Refining a minibinder against a cyanobacterial SseB family protein

The target is an SseB family protein from Cyanobacteriota, possibly a single domain of it.

Target sequence: MANFDALARQARSTQVEAAVNELFFELFALETWCFLHDPETVEQPLILELSDGTSLLPAFTDAERAQRWAEQSDFYTPGFESPVMIISVTYCLMWIWGGGLAEADRVSSLCFNLDAENFLLPLEAIQQMTIELLPDRRAEETASHHPDGETASHRLWRCKGGITPTFLGSPKSLAELDSAKATGI

The binder is a helical miniprotein of 66 residues.

Starting binder sequence: SRIKRILFEYVIELHKKNGVELTPELIERIRSTVENDPKEMINILMEYLKDITLEELTRVLYLIYQ

Predicted complex (target, then binder):
Amino acid sequence: MANFDALARQARSTQVEAAVNELFFELFALETWCFLHDPETVEQPLILELSDGTSLLPAFTDAERAQRWAEQSDFYTPGFESPVMIISVTYCLMWIWGGGLAEADRVSSLCFNLDAENFLLPLEAIQQMTIELLPDRRAEETASHHPDGETASHRLWRCKGGITPTFLGSPKSLAELDSAKATGI
Amino acid sequence: SRIKRILFEYVIELHKKNGVELTPELIERIRSTVENDPKEMINILMEYLKDITLEELTRVLYLIYQ
Repeated sequence: MANFDALARQARSTQVEAAVNELFFELFALETWCFLHDPETVEQPLILELSDGTSLLPAFTDAERAQRWAEQSDFYTPGFESPVMIISVTYCLMWIWGGGLAEADRVSSLCFNLDAENFLLPLEAIQQMTIELLPDRRAEETASHHPDGETASHRLWRCKGGITPTFLGSPKSLAELDSAKATGI
Repeated sequence: SRIKRILFEYVIELHKKNGVELTPELIERIRSTVENDPKEMINILMEYLKDITLEELTRVLYLIYQ
């Protein structure tokens, strides 16, 4: 399992394209992303509307992080043993590309790992990565068998499509979330 | 165009792989979407397909956003 706290810290502190792309590569290497059940509509993920009117979707790189944050916050799902909603990355991407989050729920960003070193990814950044990075990875896997298999330069080549460090927002603090409310649909 | 034809054929193959009944109405909806609003194809996939891999999804997106 990649150390997402270190990756996020490195991407934020350096703002270097390579560090941001390494975070993205590891994020998309996961099979699933974790979310929280909305307390009123348990079949939907929890969405938070911040006091400035923007909405974000809390997400987590693993279930333990999601559970930890749920226990620390006032958000929970009545009647459930676990507040954690586990969804395949492929389905998450279809959901993002289908436009339901942006149109119906007015979500502009996913905020990963609110339990620790959180990082905010706008939906458009996720869409851009899907088009520019993942096709290059597929072509490479078909055509070549990695001579060194793990080089950072190989990942940099796959990320030459113009992913910029400015996609990462500032970490969300507990104070910003104090007035948030669940707005699930 | 050649890309639109490839997209149409690939989406049809994905529905067949998933065991979806390809009624004339669904086929025409897919064809019209390819010609007029390819981005809407994702909603068709979400409506009808239960199993799609990341590789399959990225191929569809690549064909849509050429």

The site is a largely hydrophobic surface formed by the target's helical stretch from Val89 to Gly98, together with nearby Phe28, Thr130, Ile131 and Leu134. At the start, the binder's third helix lays Ile42 and Met46 against it, and loop residue Ile52 meets target Met94. The fourth helix contributes Leu54, Leu57, Thr58, Leu61 and Tyr65.

All structures and outcomes here are computational predictions, not measurements. Each variant is built on, and compared with, the best design so far, called the incumbent.

1. Carrying phenylalanine in place of Leu61, the binder is predicted to bind less well. The leucine, in the fourth helix, rests against target Trp97, whereas the variant cannot be placed reliably. The larger, rigid ring may fit poorly beside the tryptophan. The starting design remains the incumbent.

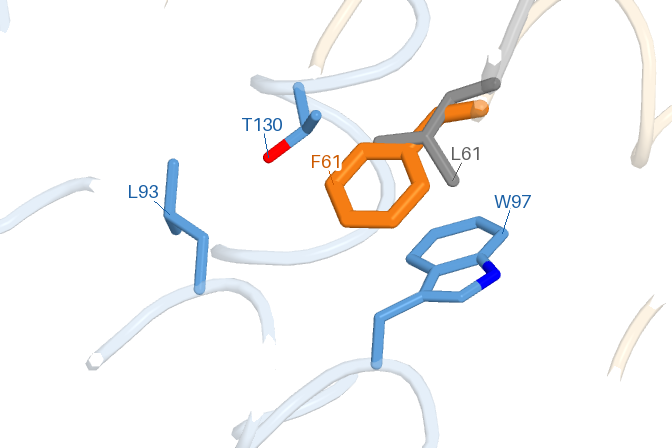
Phenylalanine in place of binder Leu61 near target Leu93, Trp97 and Thr130, with the old side chain gray, the new one orange and target residues blue. In every panel, a dashed line is a polar contact in that particular model; only those that persist from model to model count as bonds in the text.

2. If tyrosine in place of Asn43 and arginine in place of Met46 are introduced, binding is expected to weaken. Asn43 only grazes target Gly98, but Met46 lies against Tyr91, Met94 and Trp95. No dependable pose emerges. A charge on that nonpolar patch is a plausible cost, though the tyrosine may share the blame. Neither is kept.

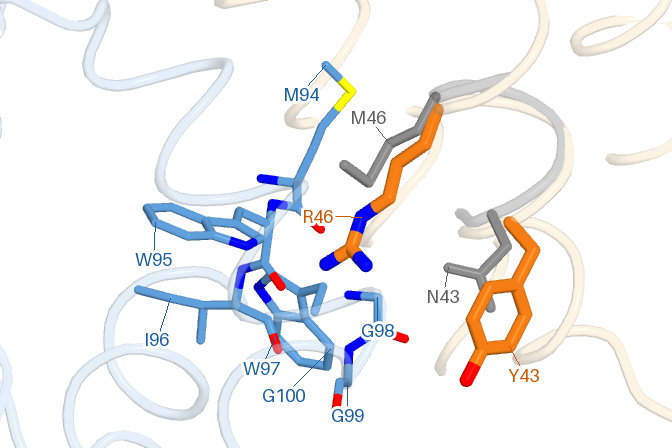
Tyrosine and arginine in place of binder Asn43 and Met46, overlaid on the earlier pose beside target Met94 through Gly100.

3. Introduced together, threonine in place of Asn43 and asparagine in place of Ile52 are a predicted setback. Ile52 covers target Met94 from the loop, a job for which a polar amide seems ill suited. The variant's pose is uncertain and the two effects cannot be separated, so the incumbent stands.

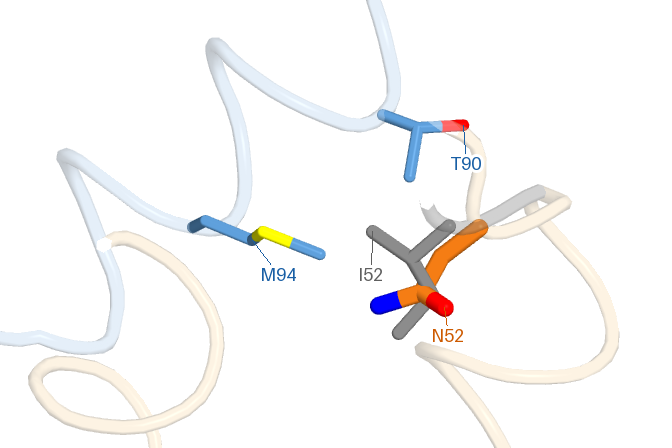
Asparagine in place of binder Ile52, near target Thr90 and Met94.

4. With isoleucine in place of Lys50, the binder shows improved predicted binding. The loop lysine has no consistent contact with the target; the isoleucine just brushes Met94, and the pose shifts. So light a touch hardly explains the gain, which may owe more to the repositioning. This variant becomes the incumbent.

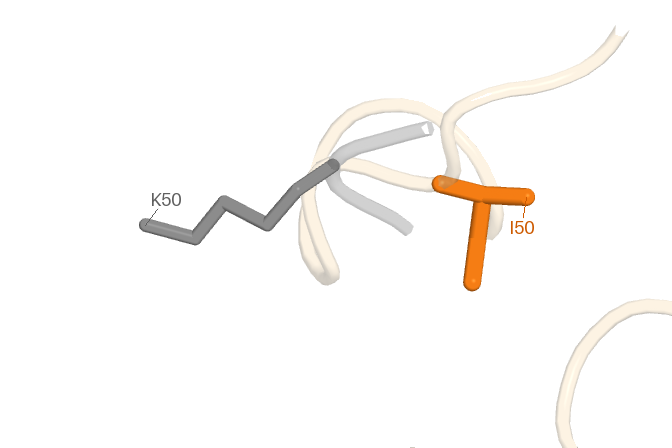
Isoleucine in place of binder Lys50, with no target residue near enough to draw.

5. If glycine in place of Leu49 and isoleucine in place of Thr58 are introduced, modelled binding improves. Loop position 49 stays off the target. Thr58 meets target Leu134, while the larger, nonpolar isoleucine also reaches Thr130 and Arg138. That broader coverage, or a more flexible loop, may outweigh the loss of a backbone hydrogen bond between binder Leu54 and target Thr90, and of binder Leu61's contact with Thr130. Both replacements carry forward.

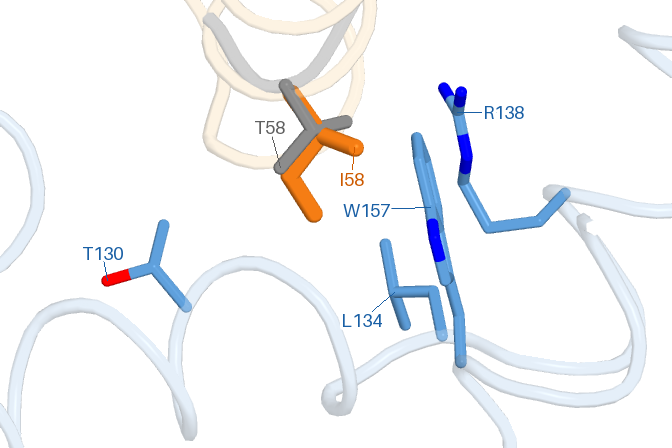
Isoleucine in place of binder Thr58, with the old binder overlaid on the new pose near target Thr130, Leu134, Arg138 and Trp157.

6. Leucine in place of Met46, with arginine in place of Leu54, is a predicted improvement. Leu46 keeps target Tyr91 and Met94 but gives up Trp95. Leu54 by now only skims Thr90 and Leu93, whereas the long arginine donates a hydrogen bond to the backbone of target Phe28. That bond is a likely contributor, although it is not tested alone. Both join the incumbent.

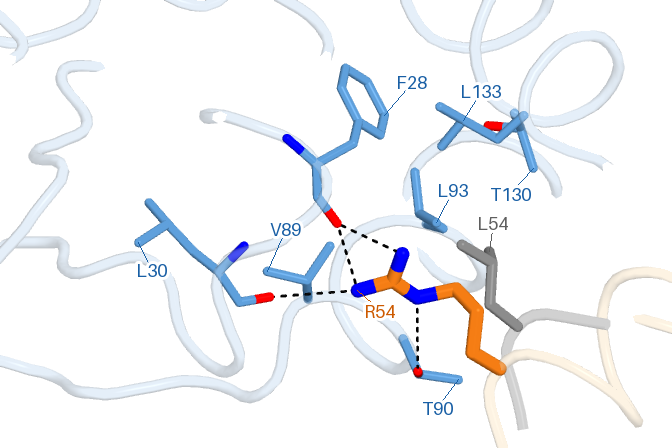
Arginine in place of binder Leu54, among target Phe28, Val89, Thr90 and Leu93.

7. Carrying leucine in place of Met41 and phenylalanine in place of Asn43, the binder is greatly impaired in predicted binding. Both lie in the third helix. Met41 makes no regular target contact, but in the incumbent Asn43 hydrogen-bonds to the backbone of target Gly98, which a phenylalanine side chain cannot do. The variant finds no trustworthy pose and is dropped.

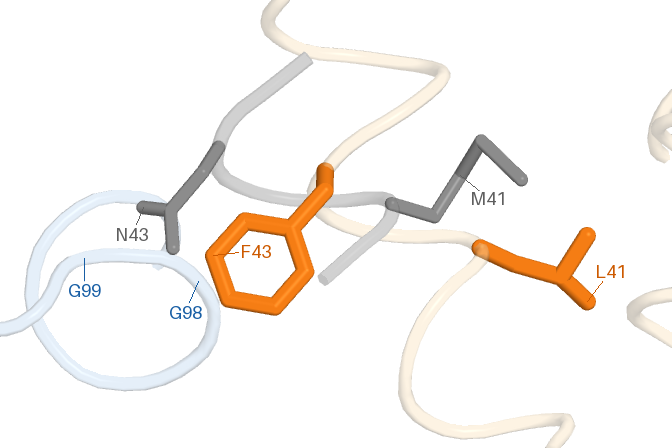
Leucine and phenylalanine in place of binder Met41 and Asn43, with target Gly98 and Gly99.

8. If methionine in place of Ile52 and phenylalanine in place of Val60 are introduced, computed binding weakens sharply. Position 52 still touches target Met94, and position 60 stays off the target. The pose moves: binder Leu46 gains Trp95, but Ile42 loses Gly98 and Leu57 loses Met94. The replacements may disturb how the binder's helices sit together, and both are discarded.

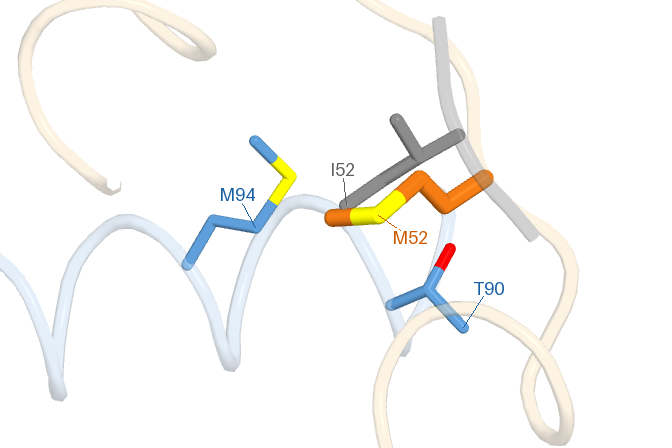
Methionine in place of binder Ile52, near target Thr90 and Met94.

9. Glutamates in place of Arg5 and Lys16, with phenylalanine in place of Asn43, are a large predicted setback. The first-helix positions have no steady hold on the target, and the variant's placement is unreliable. Losing the asparagine's bond to target Gly98 is again a suspect, though the charge reversals could also matter. The incumbent is unchanged.

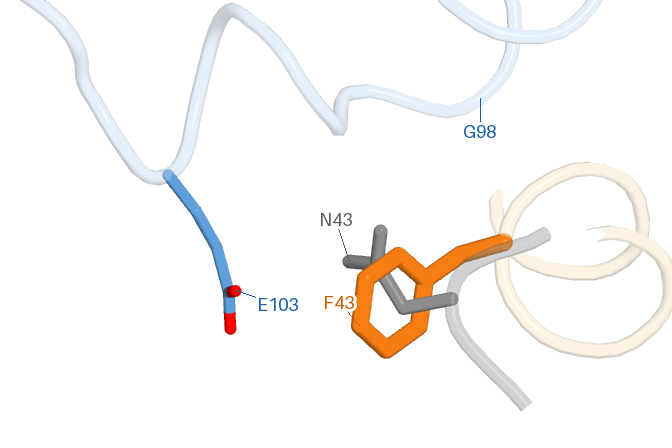
Phenylalanine in place of binder Asn43, with target Gly98 and Glu103.

10. With tryptophan in place of Leu46 and asparagine in place of Leu61, the binder is predicted to bind far less well. Leu46 sits on target Tyr91 and Met94, and Leu61 on Trp97; the variant has no convincing pose. Excess bulk at the first position, polarity at the second, or both could be responsible. Neither is retained.

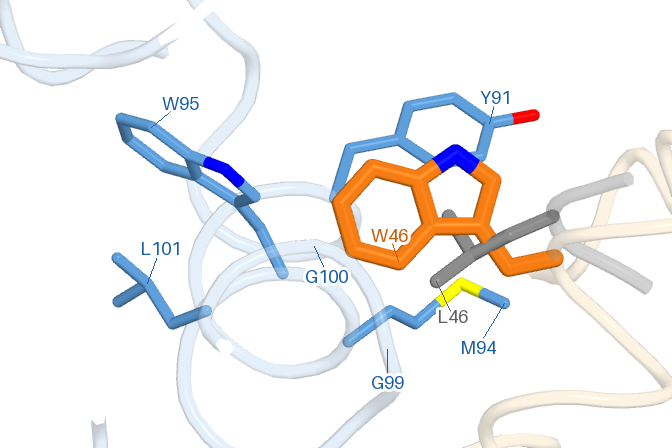
Tryptophan in place of binder Leu46, near target Tyr91, Met94 and Trp95.

11. If threonine in place of Leu61 and aspartate in place of Tyr65 are introduced, binding is expected to weaken greatly. In a shifted pose, Thr61 touches target Trp97 and Thr130, while Asp65 leaves Trp97 for Ile131. Binder Glu55 gains a salt bridge with target Arg137, but this apparently cannot make up for poorer hydrophobic cover of the tryptophan. The incumbent stays.

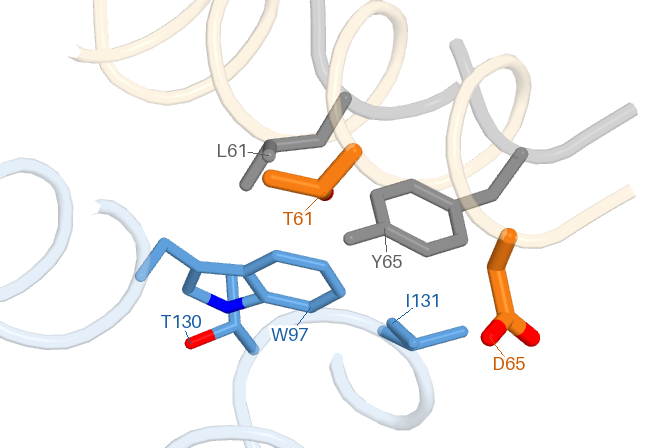
Threonine and aspartate in place of binder Leu61 and Tyr65, beside target Trp97, Thr130 and Ile131.

12. Methionine in place of Leu46, together with tryptophan in place of Ile58, is a major setback in the model. Methionine regains target Trp95, and Trp58 meets Leu134 just as the incumbent's isoleucine does. The pose shifts, perhaps to accommodate the large ring, but the contacts alone do not explain the drop. The pair is set aside.

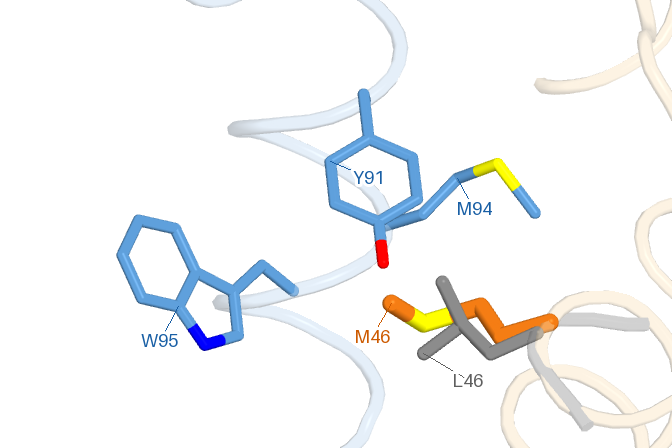
Methionine in place of binder Leu46, against target Tyr91, Met94 and Trp95.

13. Carrying valine in place of Ile52 and isoleucine in place of Leu57, the binder is severely impaired in predicted binding. Both original residues contact target Met94, and Leu57 also lies on Thr90 and Leu93. No reliable pose remains. Shortening one side chain and moving the other's branch point may spoil a close fit, despite unchanged chemistry. Neither carries forward.

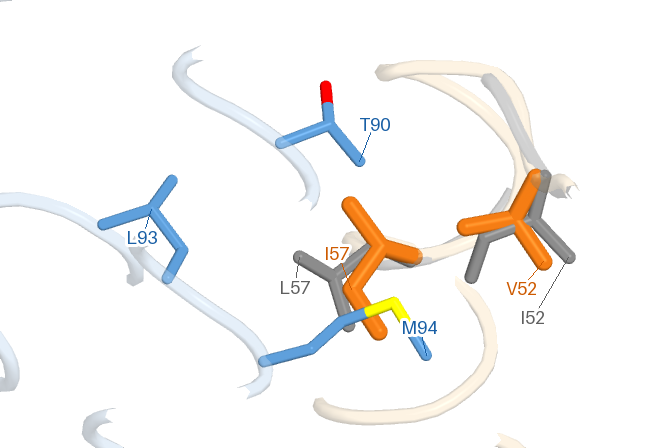
Valine and isoleucine in place of binder Ile52 and Leu57, overlaid on the earlier pose near target Thr90, Leu93 and Met94.

14. If methionine in place of Leu46, phenylalanine in place of Leu57 and valine in place of Ile58 are introduced, predicted binding improves. Met46 recovers target Trp95. Phe57 gives up Thr90, keeps Leu93 and Met94, and extends to Trp97 and Thr130. Val58 holds Leu134, which binder Arg54 also reaches in the shifted pose. The ring's wider span may help, with the smaller valine leaving it room, but no replacement is isolated. All three enter the incumbent.

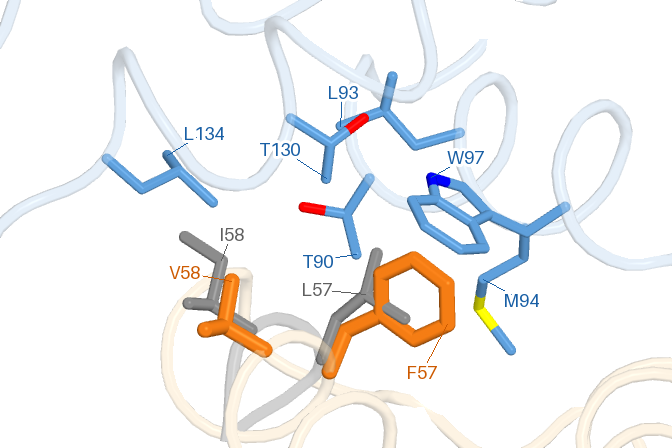
Phenylalanine and valine in place of binder Leu57 and Ile58, among target Leu93, Met94, Trp97, Thr130 and Leu134.

15. Lysine in place of Arg31, with phenylalanine in place of Asn43, is a predicted setback. Position 31, in the second helix, stays clear of the target. Phe43 leans on target Gly98 but forfeits the backbone hydrogen bond, and binder Leu45 loses Met94. Since the other replacement is conservative, the phenylalanine seems the likelier cause. Both are rejected.

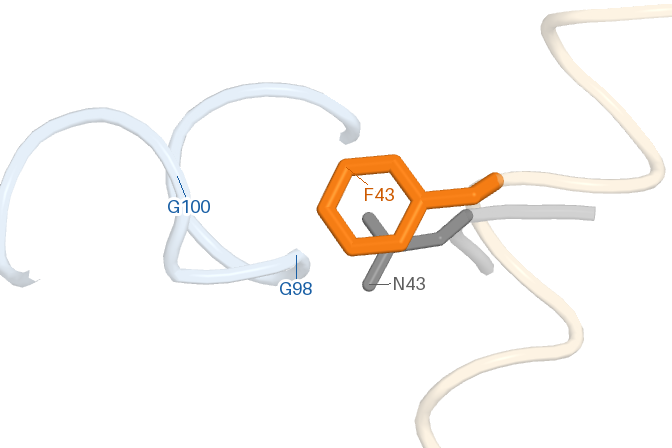
Phenylalanine in place of binder Asn43, near target Gly98 and Gly100.

The best design overall is variant 14, with a confidently modelled interface and far better predicted binding than the start. It carries Gly49, Ile50, Arg54, Phe57 and Val58, with the original Met46 restored.

Final binder sequence: SRIKRILFEYVIELHKKNGVELTPELIERIRSTVENDPKEMINILMEYGIDITREEFVRVLYLIYQ

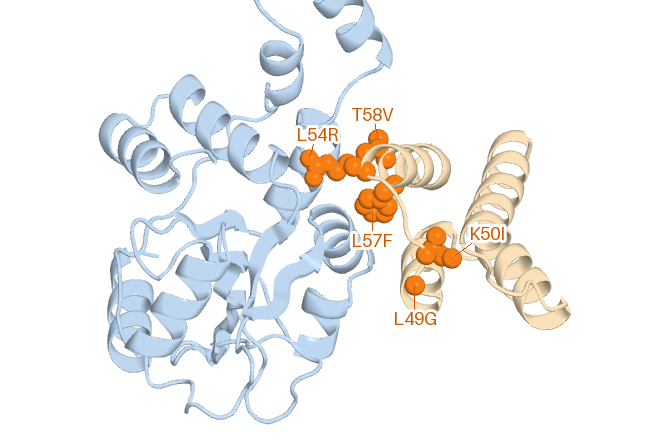
The final complex, with the target pale blue, the binder pale orange and side chains that differ from the start as orange spheres.

For this target, the predictions favor close hydrophobic cover of Met94 and Trp97. Binder Ile42 and Phe57 span both; Leu45, Met46 and Ile52 surround the methionine; and Leu61 and Tyr65 lie against the tryptophan. Position 46 accepts methionine or leucine, while position 58 suits a modest branched side chain facing target Leu134. At the margins, the favored designs bond to the target's backbone, through Asn43 to Gly98 and Arg54 to Phe28.

The predictions disfavor phenylalanine at binder position 61. With less certainty, because these changes come in combinations, they also argue against replacing Asn43 or Ile52, isoleucine at 57, tryptophan at 46 or 58, and polar or charged residues in place of the hydrophobic side chains at 46, 61 and 65.